The starting design is a 114-residue nanobody (VHH) that sits across helices, a strand and loops of its target, a DUF559 domain-containing protein from Eubacteriales. Every structure and binding outcome described here is computed, not measured.

Target sequence: MTQDKIRQMLEELEIPFRYHHFSQKEMEDIPLPIAVWIIPGTENFHADGQTYHRIRKLEIELYTDDKDWELEEKLENILTKHGIAWEQTASEWLQSEKMWESLYEMEV

Starting nanobody: QVQLQESGGGLVQAGGSLRLSCAASGSIFNPDGMGWYRQAPGKQREFVAISLDESSYSAGSVKGRFTISRDNAKNTVYLQMNSLEPEDTAVYYCNVFYDDDSYWGQGTQVTVSA

Predicted complex (target, then binder):
Amino acid sequence: MTQDKIRQMLEELEIPFRYHHFSQKEMEDIPLPIAVWIIPGTENFHADGQTYHRIRKLEIELYTDDKDWELEEKLENILTKHGIAWEQTASEWLQSEKMWESLYEMEV
Amino acid sequence: QVQLQESGGGLVQAGGSLRLSCAASGSIFNPDGMGWYRQAPGKQREFVAISLDESSYSAGSVKGRFTISRDNAKNTVYLQMNSLEPEDTAVYYCNVFYDDDSYWGQGTQVTVSA
């Protein structure tokens, strides 16, 4: 799956999203919910010294004020519609951040 | 160092339209994000819409009526406001994220009469 395809898919969620992280100023001013997508650092793209352009592993993080069953279902339905076998690896309250985090891992 | 110039506010009847503009100038190259907030008298400032590199988003109260767009060549963000309601009456502020910092415009008044 390409980066452009991943972005198009995430646009269906209709919430702000960024690659890897939001800046501190963005976190202060942009209301939840937000999403982050990450290509895991363990993705082995440099076996021969060349960067591999096709993404095979993807992580998506949702951040909400509280557990948001509707938003989680929306993301899951979007992923399923695109033929992606996803796994939710965590859905938990982050006490230090005062927000809910839902983590997804998938092969794309 | 970064200056924001807002325009396009005014008085309009309910059901009408306005288009807000905010041009960022000065020492700025490819802002990380550009957006709009609003503050009605006696209320807290609330999020309206934002355009990021990869996405845009509008608050639920304005979704479907307001459309954000961006011209990166001009460092300018636009807010097309359609089907305006009296509840949309507020001062609208441009907000720009650049180089791990945040900048705010002076605001432009939008007044929607019944």
């Amino acid at each position: 799956m390409t980066q452009d395809k991943i972005r198009q898919m995430l646009e269906e969620l209709e919430i702000p999203f960024r690659y890897h992280h939001f800046s501190q100023k963005e976190m202060e001013d942009i209301p939840l919910p937000i999403a982050v997508w990450i290509i895991p650092g363990t993705e082995n793209f440099h076996a021969d010294g060349q960067t591999y352009h096709r993404i095979r592993k993807l992580e998506i993080e949702l951040y909400t004020d509280d557990k948001d069953w509707e938003l989680e279902e929306k993301l899951e339905n979007i992923l399923t519609k695109h033929g992606i076998a996803w796994e939710q690896t965590a859905s938990e309250w982050l006490q230090s951040e005062k927000m809910w985090e839902s983590l997804y891992e998938m092969e794309v | 160092q970064v200056q924001l110039q807002e325009s396009g506010g005014g008085l309009v009847q309910a059901g009408g339209s306005l288009r807000l503009s905010c041009a960022a100038s000065g020492s700025i190259f490819n802002p990380d994000g550009m957006g709009w907030y609003r503050q009605a008298p006696g209320k807290q400032r609330e999020f309206v819409a934002i355009s990021l590199d990869e996405s845009s988003y509008s608050a639920g109260s304005v979704k479907g009526r307001f459309t954000i767009s961006r011209d990166n060549a001009k460092n300018t963000v636009y807010l097309q406001m359609n089907s305006l309601e009296p509840e949309d009456t507020a001062v609208y502020y441009c907000n720009v994220f650049y180089d791990d910092d945040s900048y705010w415009g002076q605001g432009t008044q939008v007044t929607v009469s019944a």

Residues are numbered sequentially along each chain, not by an antibody scheme. The binder's CDR2 covers the target's strand and the loop before it: L52 rests on R18, D53 forms a salt bridge with that arginine, E54 and S55 hydrogen-bond to the backbone of Y19 and F17 respectively, and Y57 lies over E14, I15 and P16. In CDR1, D32 adds a backbone hydrogen bond with target R18.

CDR3 meets a second patch, where F97 lies against the target's K25, E26, D29 and I30, and S102 hydrogen-bonds to D29. Nearby, the binder's Y37, I50 and F47 touch target D29, I30 and P31 respectively. Framework K63 pairs with target E14.

## Step 1: F97H

After F97H, the binder is predicted to bind more tightly. Histidine keeps this CDR3 position against the target's K25, E26 and D29, giving up I30 but gaining a hydrogen bond to D29. A polar ring plausibly suits this charged patch better than a hydrocarbon one. The variant becomes the incumbent, the best design so far.

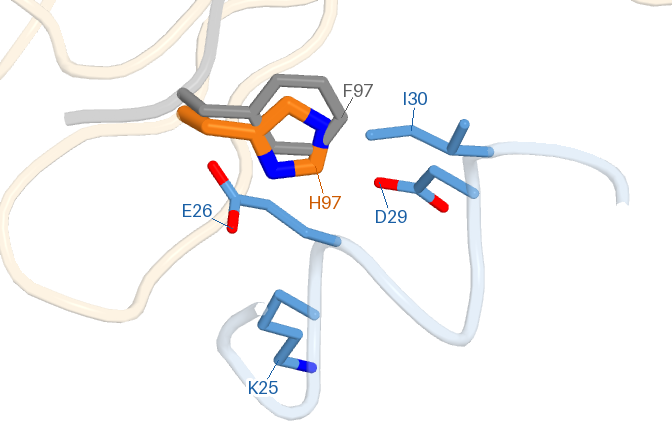
F97H beside target K25, E26, D29 and I30, with the old side chain gray, the new one orange and target residues blue. Throughout, dashed lines are the polar contacts of just the one model drawn; the text follows the consensus of the predictions, so the two can differ.

## Step 2: H97V

Once H97V is introduced, the binder is predicted to bind far more loosely. No reliable placement on the target emerges, so new contacts cannot be read. Valine is short and has no side-chain donor for target D29, so it probably sacrifices both reach and hydrogen bonding. H97 stays.

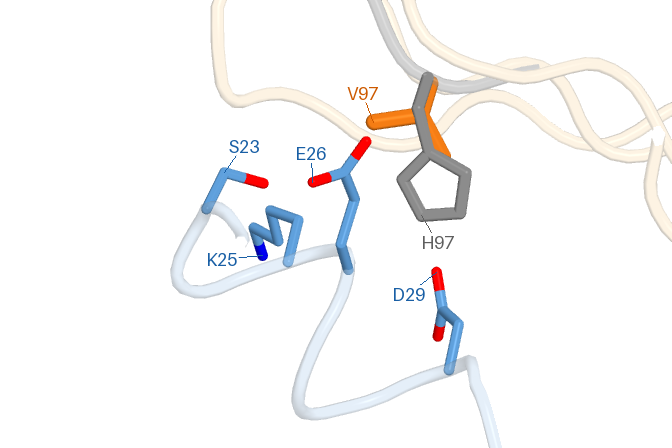
H97V laid onto the incumbent's pose, with target S23, K25, E26 and D29.

## Step 3: D101E

The D101E change seems to do almost nothing to predicted binding. Either acid at this CDR3 position only grazes target K25, and the extra length of glutamate brings no new interaction. The incumbent keeps D101.

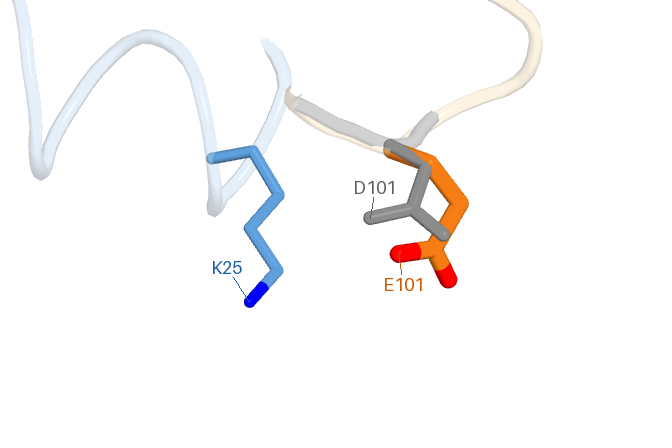
D101E beside target K25.

## Step 4: D32A and E54K

Against the incumbent, the D32A/E54K variant loses heavily on predicted affinity, and its pose is uncertain. E54 lies against the target's R7, F17, R18 and Y19, so lysine would bring positive charge close to arginines. Repulsion is a reasonable suspect, but D32A also alters a partner of target R18. Neither mutation is kept.

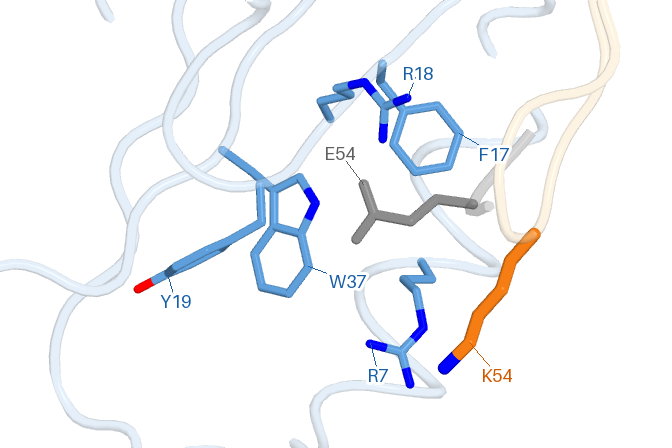
E54K laid onto the incumbent's pose, with target R7, F17, R18, Y19 and W37.

## Step 5: L52I and S55E

Upon L52I and S55E, the complex is expected to form much less readily, and no dependable pose is found. Isoleucine branches nearer the backbone and may fit poorly where L52 meets target R18 and F22. Glutamate may be too long to replace the serine that bonds to the backbone of target F17. The incumbent stands.

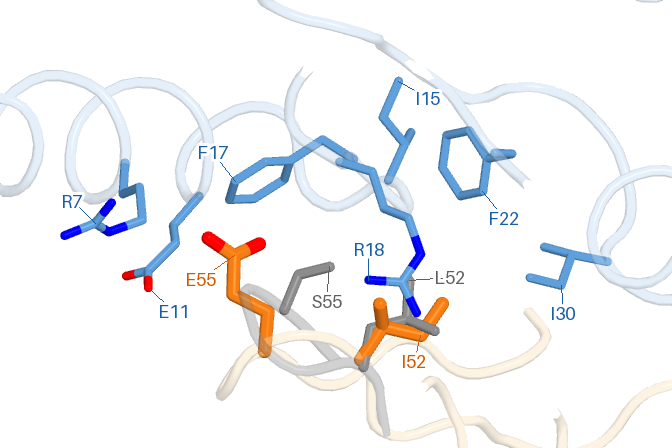
L52I and S55E on the incumbent's pose, with target residues including F17, R18 and F22.

## Step 6: S55Y and S102Y

The binder is altered by S55Y and S102Y. Its modelled grip is thereby greatly loosened, leaving no trustworthy pose. Both serines make short-range hydrogen bonds, to target F17 and D29 respectively. Tyrosine also has a hydroxyl, but carries it beyond a bulky ring, probably too far out for the same bonds. Both serines stay.

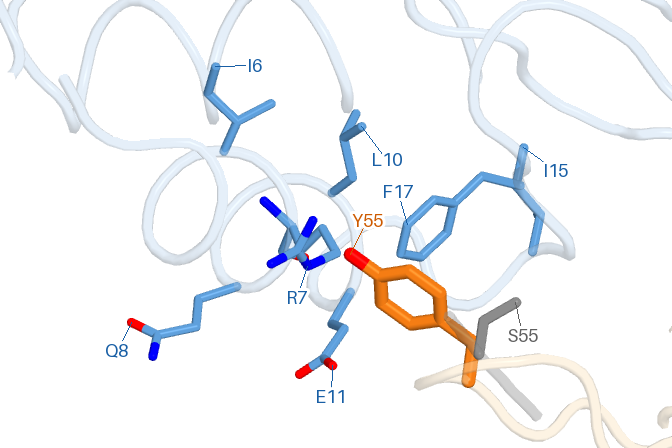
S55Y on the incumbent's pose, with target residues including R7, E11, I15 and F17.

## Step 7: L52Y, E54R, S55G and D101S

After L52Y, E54R, S55G and D101S, the binder is expected to bind far more loosely. It cannot be placed with confidence, but in the old pose CDR2 would gain bulk at target R18, bring positive charge near R7 and lose the hydroxyl beside F17. Any of these could matter, and the set is discarded.

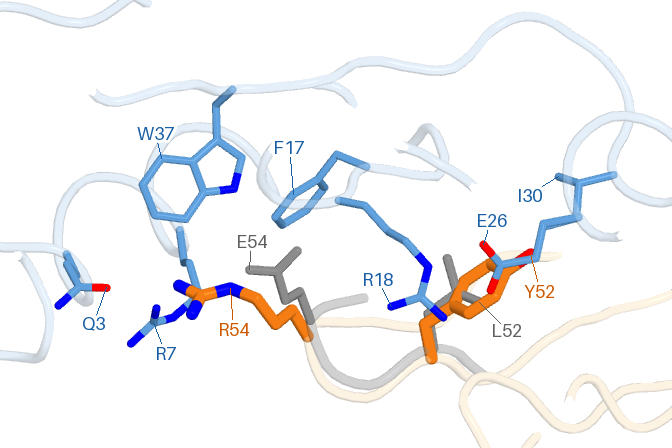
E54R and L52Y on the incumbent's pose, with target residues including R7, F17 and R18.

## Step 8: G33K and S55Y

Once G33K and S55Y are introduced, predicted binding is much weaker and the pose is unresolved. G33 in CDR1 just brushes target R18, where lysine would add size and like charge. S55Y again accompanies a large computed loss, though without being tested alone. The incumbent is unchanged.

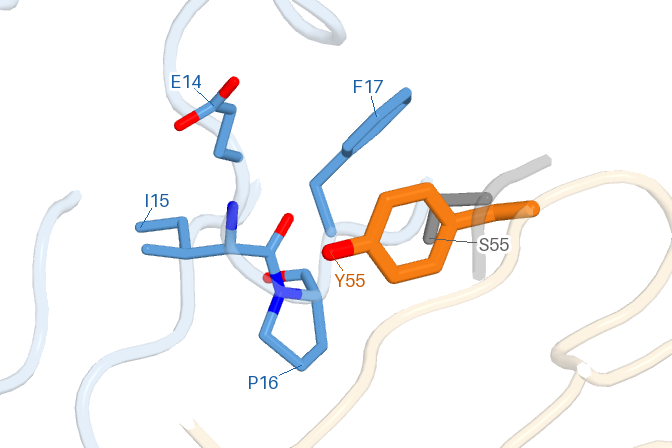
S55Y laid onto the incumbent's pose, with target E14, I15, P16 and F17.

## Step 9: Y57F and S58Y

The Y57F/S58Y change seems to help predicted binding. Without its hydroxyl, ring 57 leaves target E14 and lies on I15, P16 and F17, a nonpolar surface that should suit phenylalanine. Position 58 makes no lasting contact before or after, although an indirect contribution is possible.

Other contacts shift too. S55 now touches and hydrogen-bonds to target E11, D32 loses its backbone bond with R18, and E54 lets go of R18 and the Y19 backbone. Both mutations enter the incumbent.

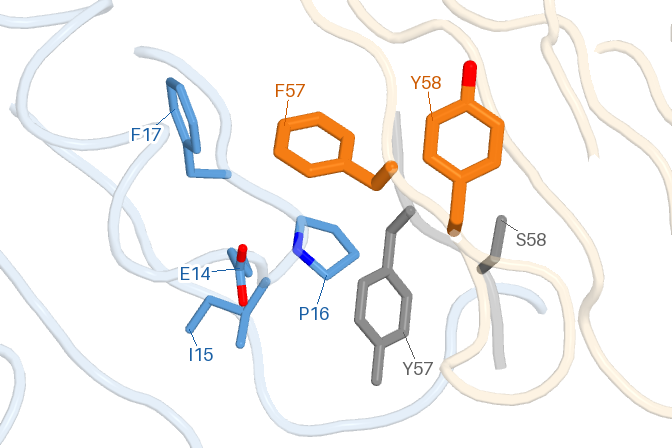
Y57F and S58Y with target E14, I15, P16 and F17.

## Step 10: D32E, E54D, H97L and S102E

Against the incumbent, the variant with D32E, E54D, H97L and S102E loses badly on predicted affinity and lacks a credible pose. It removes the CDR3 side chains that hydrogen-bond to target D29 and puts an acid beside that aspartate. Shortening E54 might also strain its present salt bridge with target R7. None is kept.

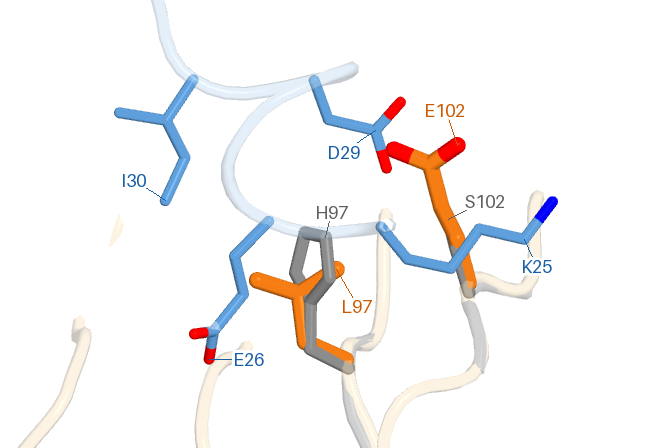
H97L and S102E laid onto the incumbent's pose, with target K25, E26, D29 and I30.

## Step 11: D32E, S55N, F57Y and H97L

Upon D32E, S55N, F57Y and H97L, the complex is predicted to form far less readily, with no well-defined geometry. Leucine cannot reproduce histidine's bond to target D29, and asparagine may disturb the fit at E11. Earlier designs accommodate Y57, so that reversion alone seems an unlikely explanation. The incumbent holds.

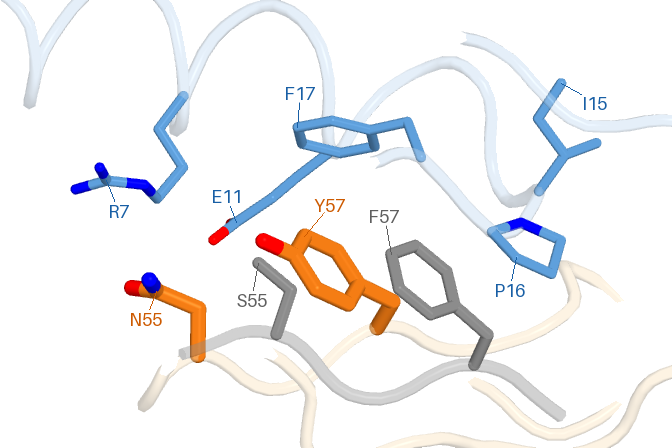
F57Y and S55N with target R7, E11, I15, P16 and F17.

## Step 12: D101Y and S102L

The binder is altered by D101Y and S102L. Its computed hold is thereby much weakened, and its placement becomes doubtful. Position 101 is marginal to the interface, whereas S102 touches target K25 and bonds to D29. Losing that hydroxyl is the more obvious cost, though the added ring could contribute. Both mutations are dropped.

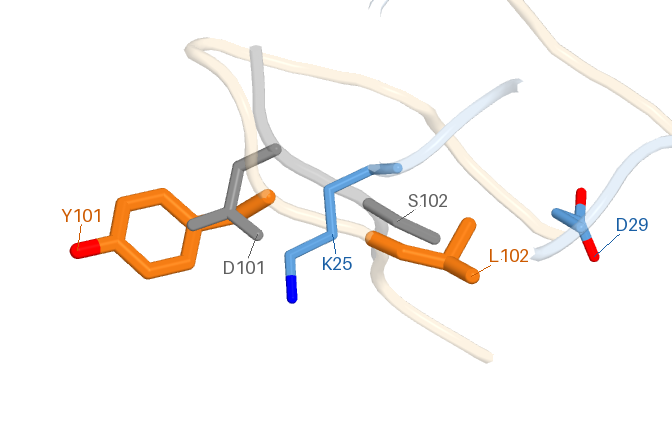
S102L and D101Y with target K25 and D29.

## Step 13: H97F

After H97F, the binder is predicted to bind more loosely. Phenylalanine regains target I30 but forfeits the hydrogen bond to D29, and the binder's L52 loses contact with R18. This mirrors step 1 and suggests that the polar bond is worth more than the extra nonpolar contact. The computed loss is milder than with valine, perhaps because a ring still covers the patch. H97 stays.

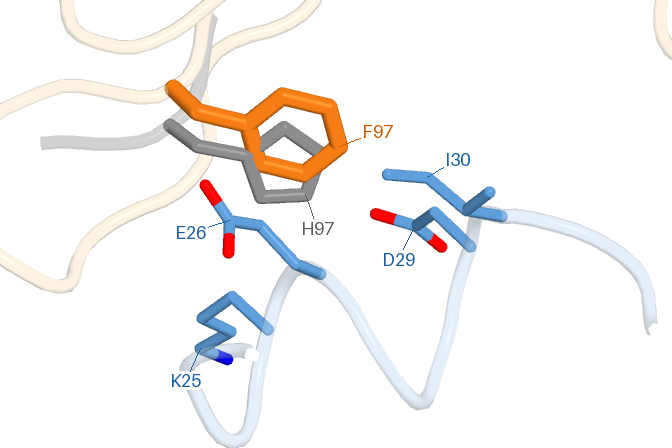
H97F beside target K25, E26, D29 and I30.

## Step 14: D53Y, E54R, H97N and S102N

Once D53Y, E54R, H97N and S102N are in place, the binder is expected to bind much more loosely, without a convincing pose. The CDR2 mutations remove the acids paired with target R18 and R7. The asparagines remain polar, but may lack the geometry to engage D29. The set is rejected.

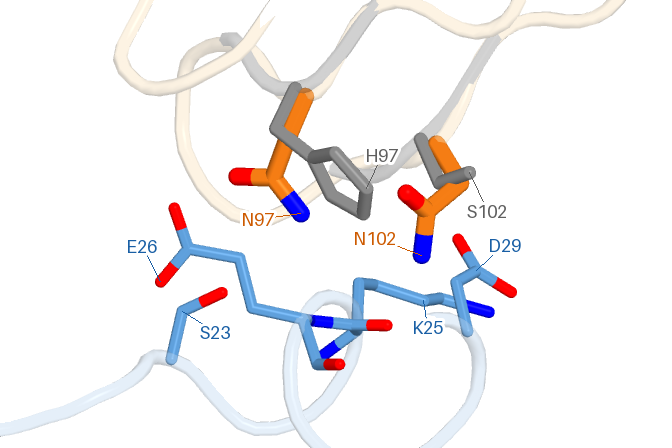
H97N and S102N laid onto the incumbent's pose, with target S23, K25, E26 and D29.

## Step 15: D53P and S55D

The D53P/S55D change seems to hurt predicted binding severely, leaving the pose unclear. Proline removes the charge paired with target R18 and restricts the CDR2 backbone, while aspartate at 55 would face the like charge of target E11. Either could explain the loss, and neither is retained.

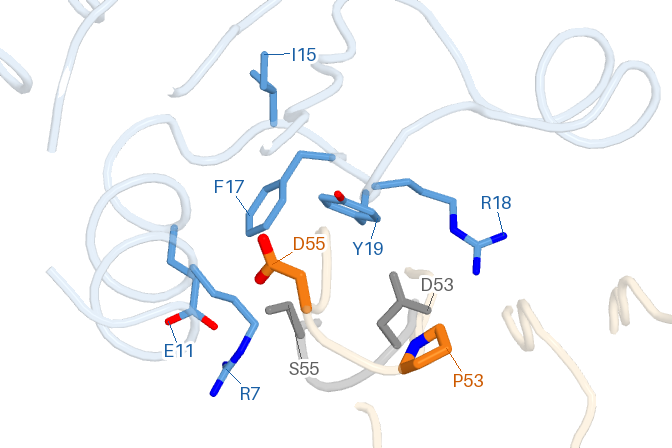
S55D and D53P on the incumbent's pose, with target residues including R7, E11 and R18.

## Step 16: D32W, I50M, L52Y and S102R

Against the incumbent, the variant with D32W, I50M, L52Y and S102R falls far behind on predicted affinity. No reliable complex is available to inspect. Large rings at 32 and 52 may crowd the region around target R18 and E26, methionine may fit I30 differently, and arginine could attract D29 yet repel K25. The incumbent remains.

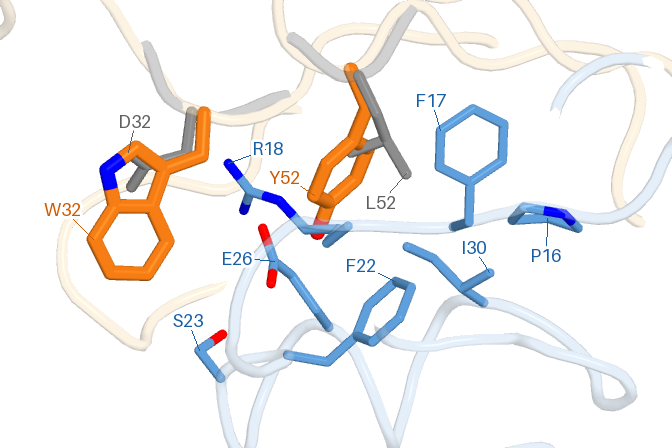
L52Y and D32W on the incumbent's pose, with target residues including R18, F22, E26 and I30.

## Step 17: D32Y, I50P, D53E and S55G

Upon D32Y, I50P, D53E and S55G, the modelled complex forms much less readily, and its arrangement is uncertain. Proline may distort the backbone where I50 meets target I30, and glycine has no hydroxyl for E11. D53E keeps the charge facing R18 but changes its reach. The effects cannot be separated, and all are set aside.

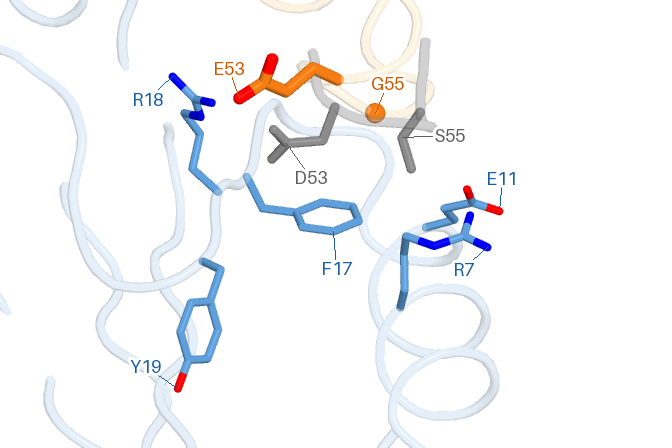
D53E and S55G laid onto the incumbent's pose, with target R7, E11, F17, R18 and Y19.

## Step 18: F29S, E54G, D99N and D101E

The binder is altered by F29S, E54G, D99N and D101E. Its predicted grip is thereby tightened. Glycine at 54 only skims target R7 and E11, giving up the R7 salt bridge but also removing an acid from beside target D4. Meanwhile D53 gains a backbone hydrogen bond with R7, and D32 settles against R18 in a salt bridge.

Less repulsion and a more flexible CDR2 could explain this, but E54G is not tested alone. Binder positions 29 and 99 have no persistent target contact, and 101 still only grazes K25, so contacts do not reveal their share. All four mutations are carried forward.

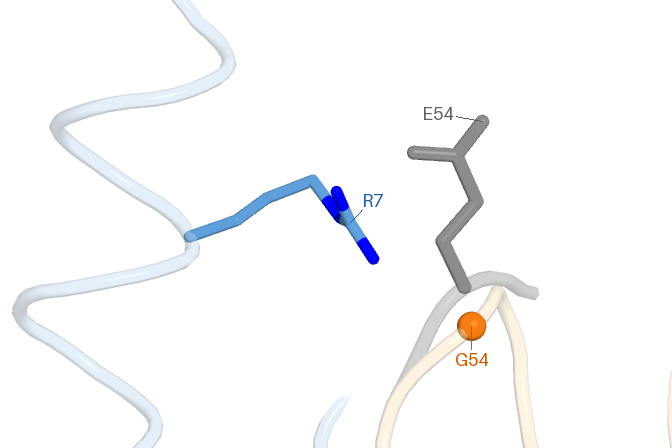
E54G beside target R7.

## The resulting design

The best design overall is that of step 18, carrying F29S, E54G, Y57F, S58Y, F97H, D99N and D101E. It is predicted to bind far better than the start, with a confidently modelled interface.

Final sequence: QVQLQESGGGLVQAGGSLRLSCAASGSISNPDGMGWYRQAPGKQREFVAISLDGSSFYAGSVKGRFTISRDNAKNTVYLQMNSLEPEDTAVYYCNVHYNDESYWGQGTQVTVSA

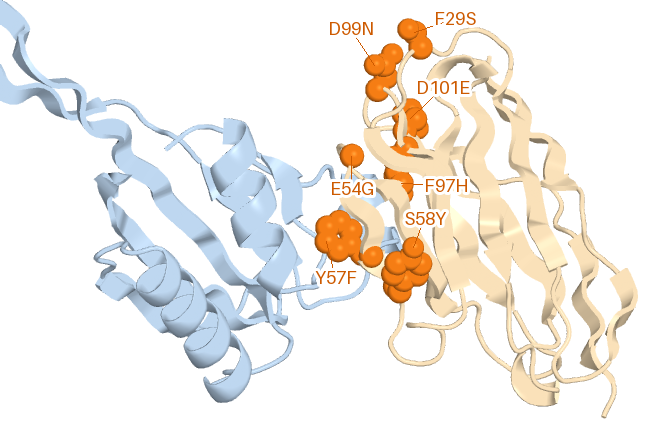
The whole final complex, with the target pale blue, the binder pale orange and side chains that differ from the start as orange spheres.

## What this target wants

At the target's K25, E26 and D29, the predictions favor a ring that can hydrogen-bond. Histidine at binder position 97 is the best-supported choice, since single mutations place it above phenylalanine and far above valine. The binder's S102 and Y37 supply further hydrogen bonds to D29.

Around target R18, the favored design has aspartates at 32 and 53 and leucine at 52. It offers a small hydroxyl, S55, to target E11 and a positive charge, K63, to E14. Nonpolar side chains go to nonpolar surfaces: F57 to target I15, P16 and F17, I50 to I30, and F47 to P31. Position 54 can do without a side chain in this setting, and 101 accepts either acid.

The predictions disfavor losing the hydrogen bond from position 97 to target D29. They also argue against enlarging S55 or S102, placing positive charge at 54, and replacing L52 or D53, though these cautions are less certain because they rest on mutations made in combination.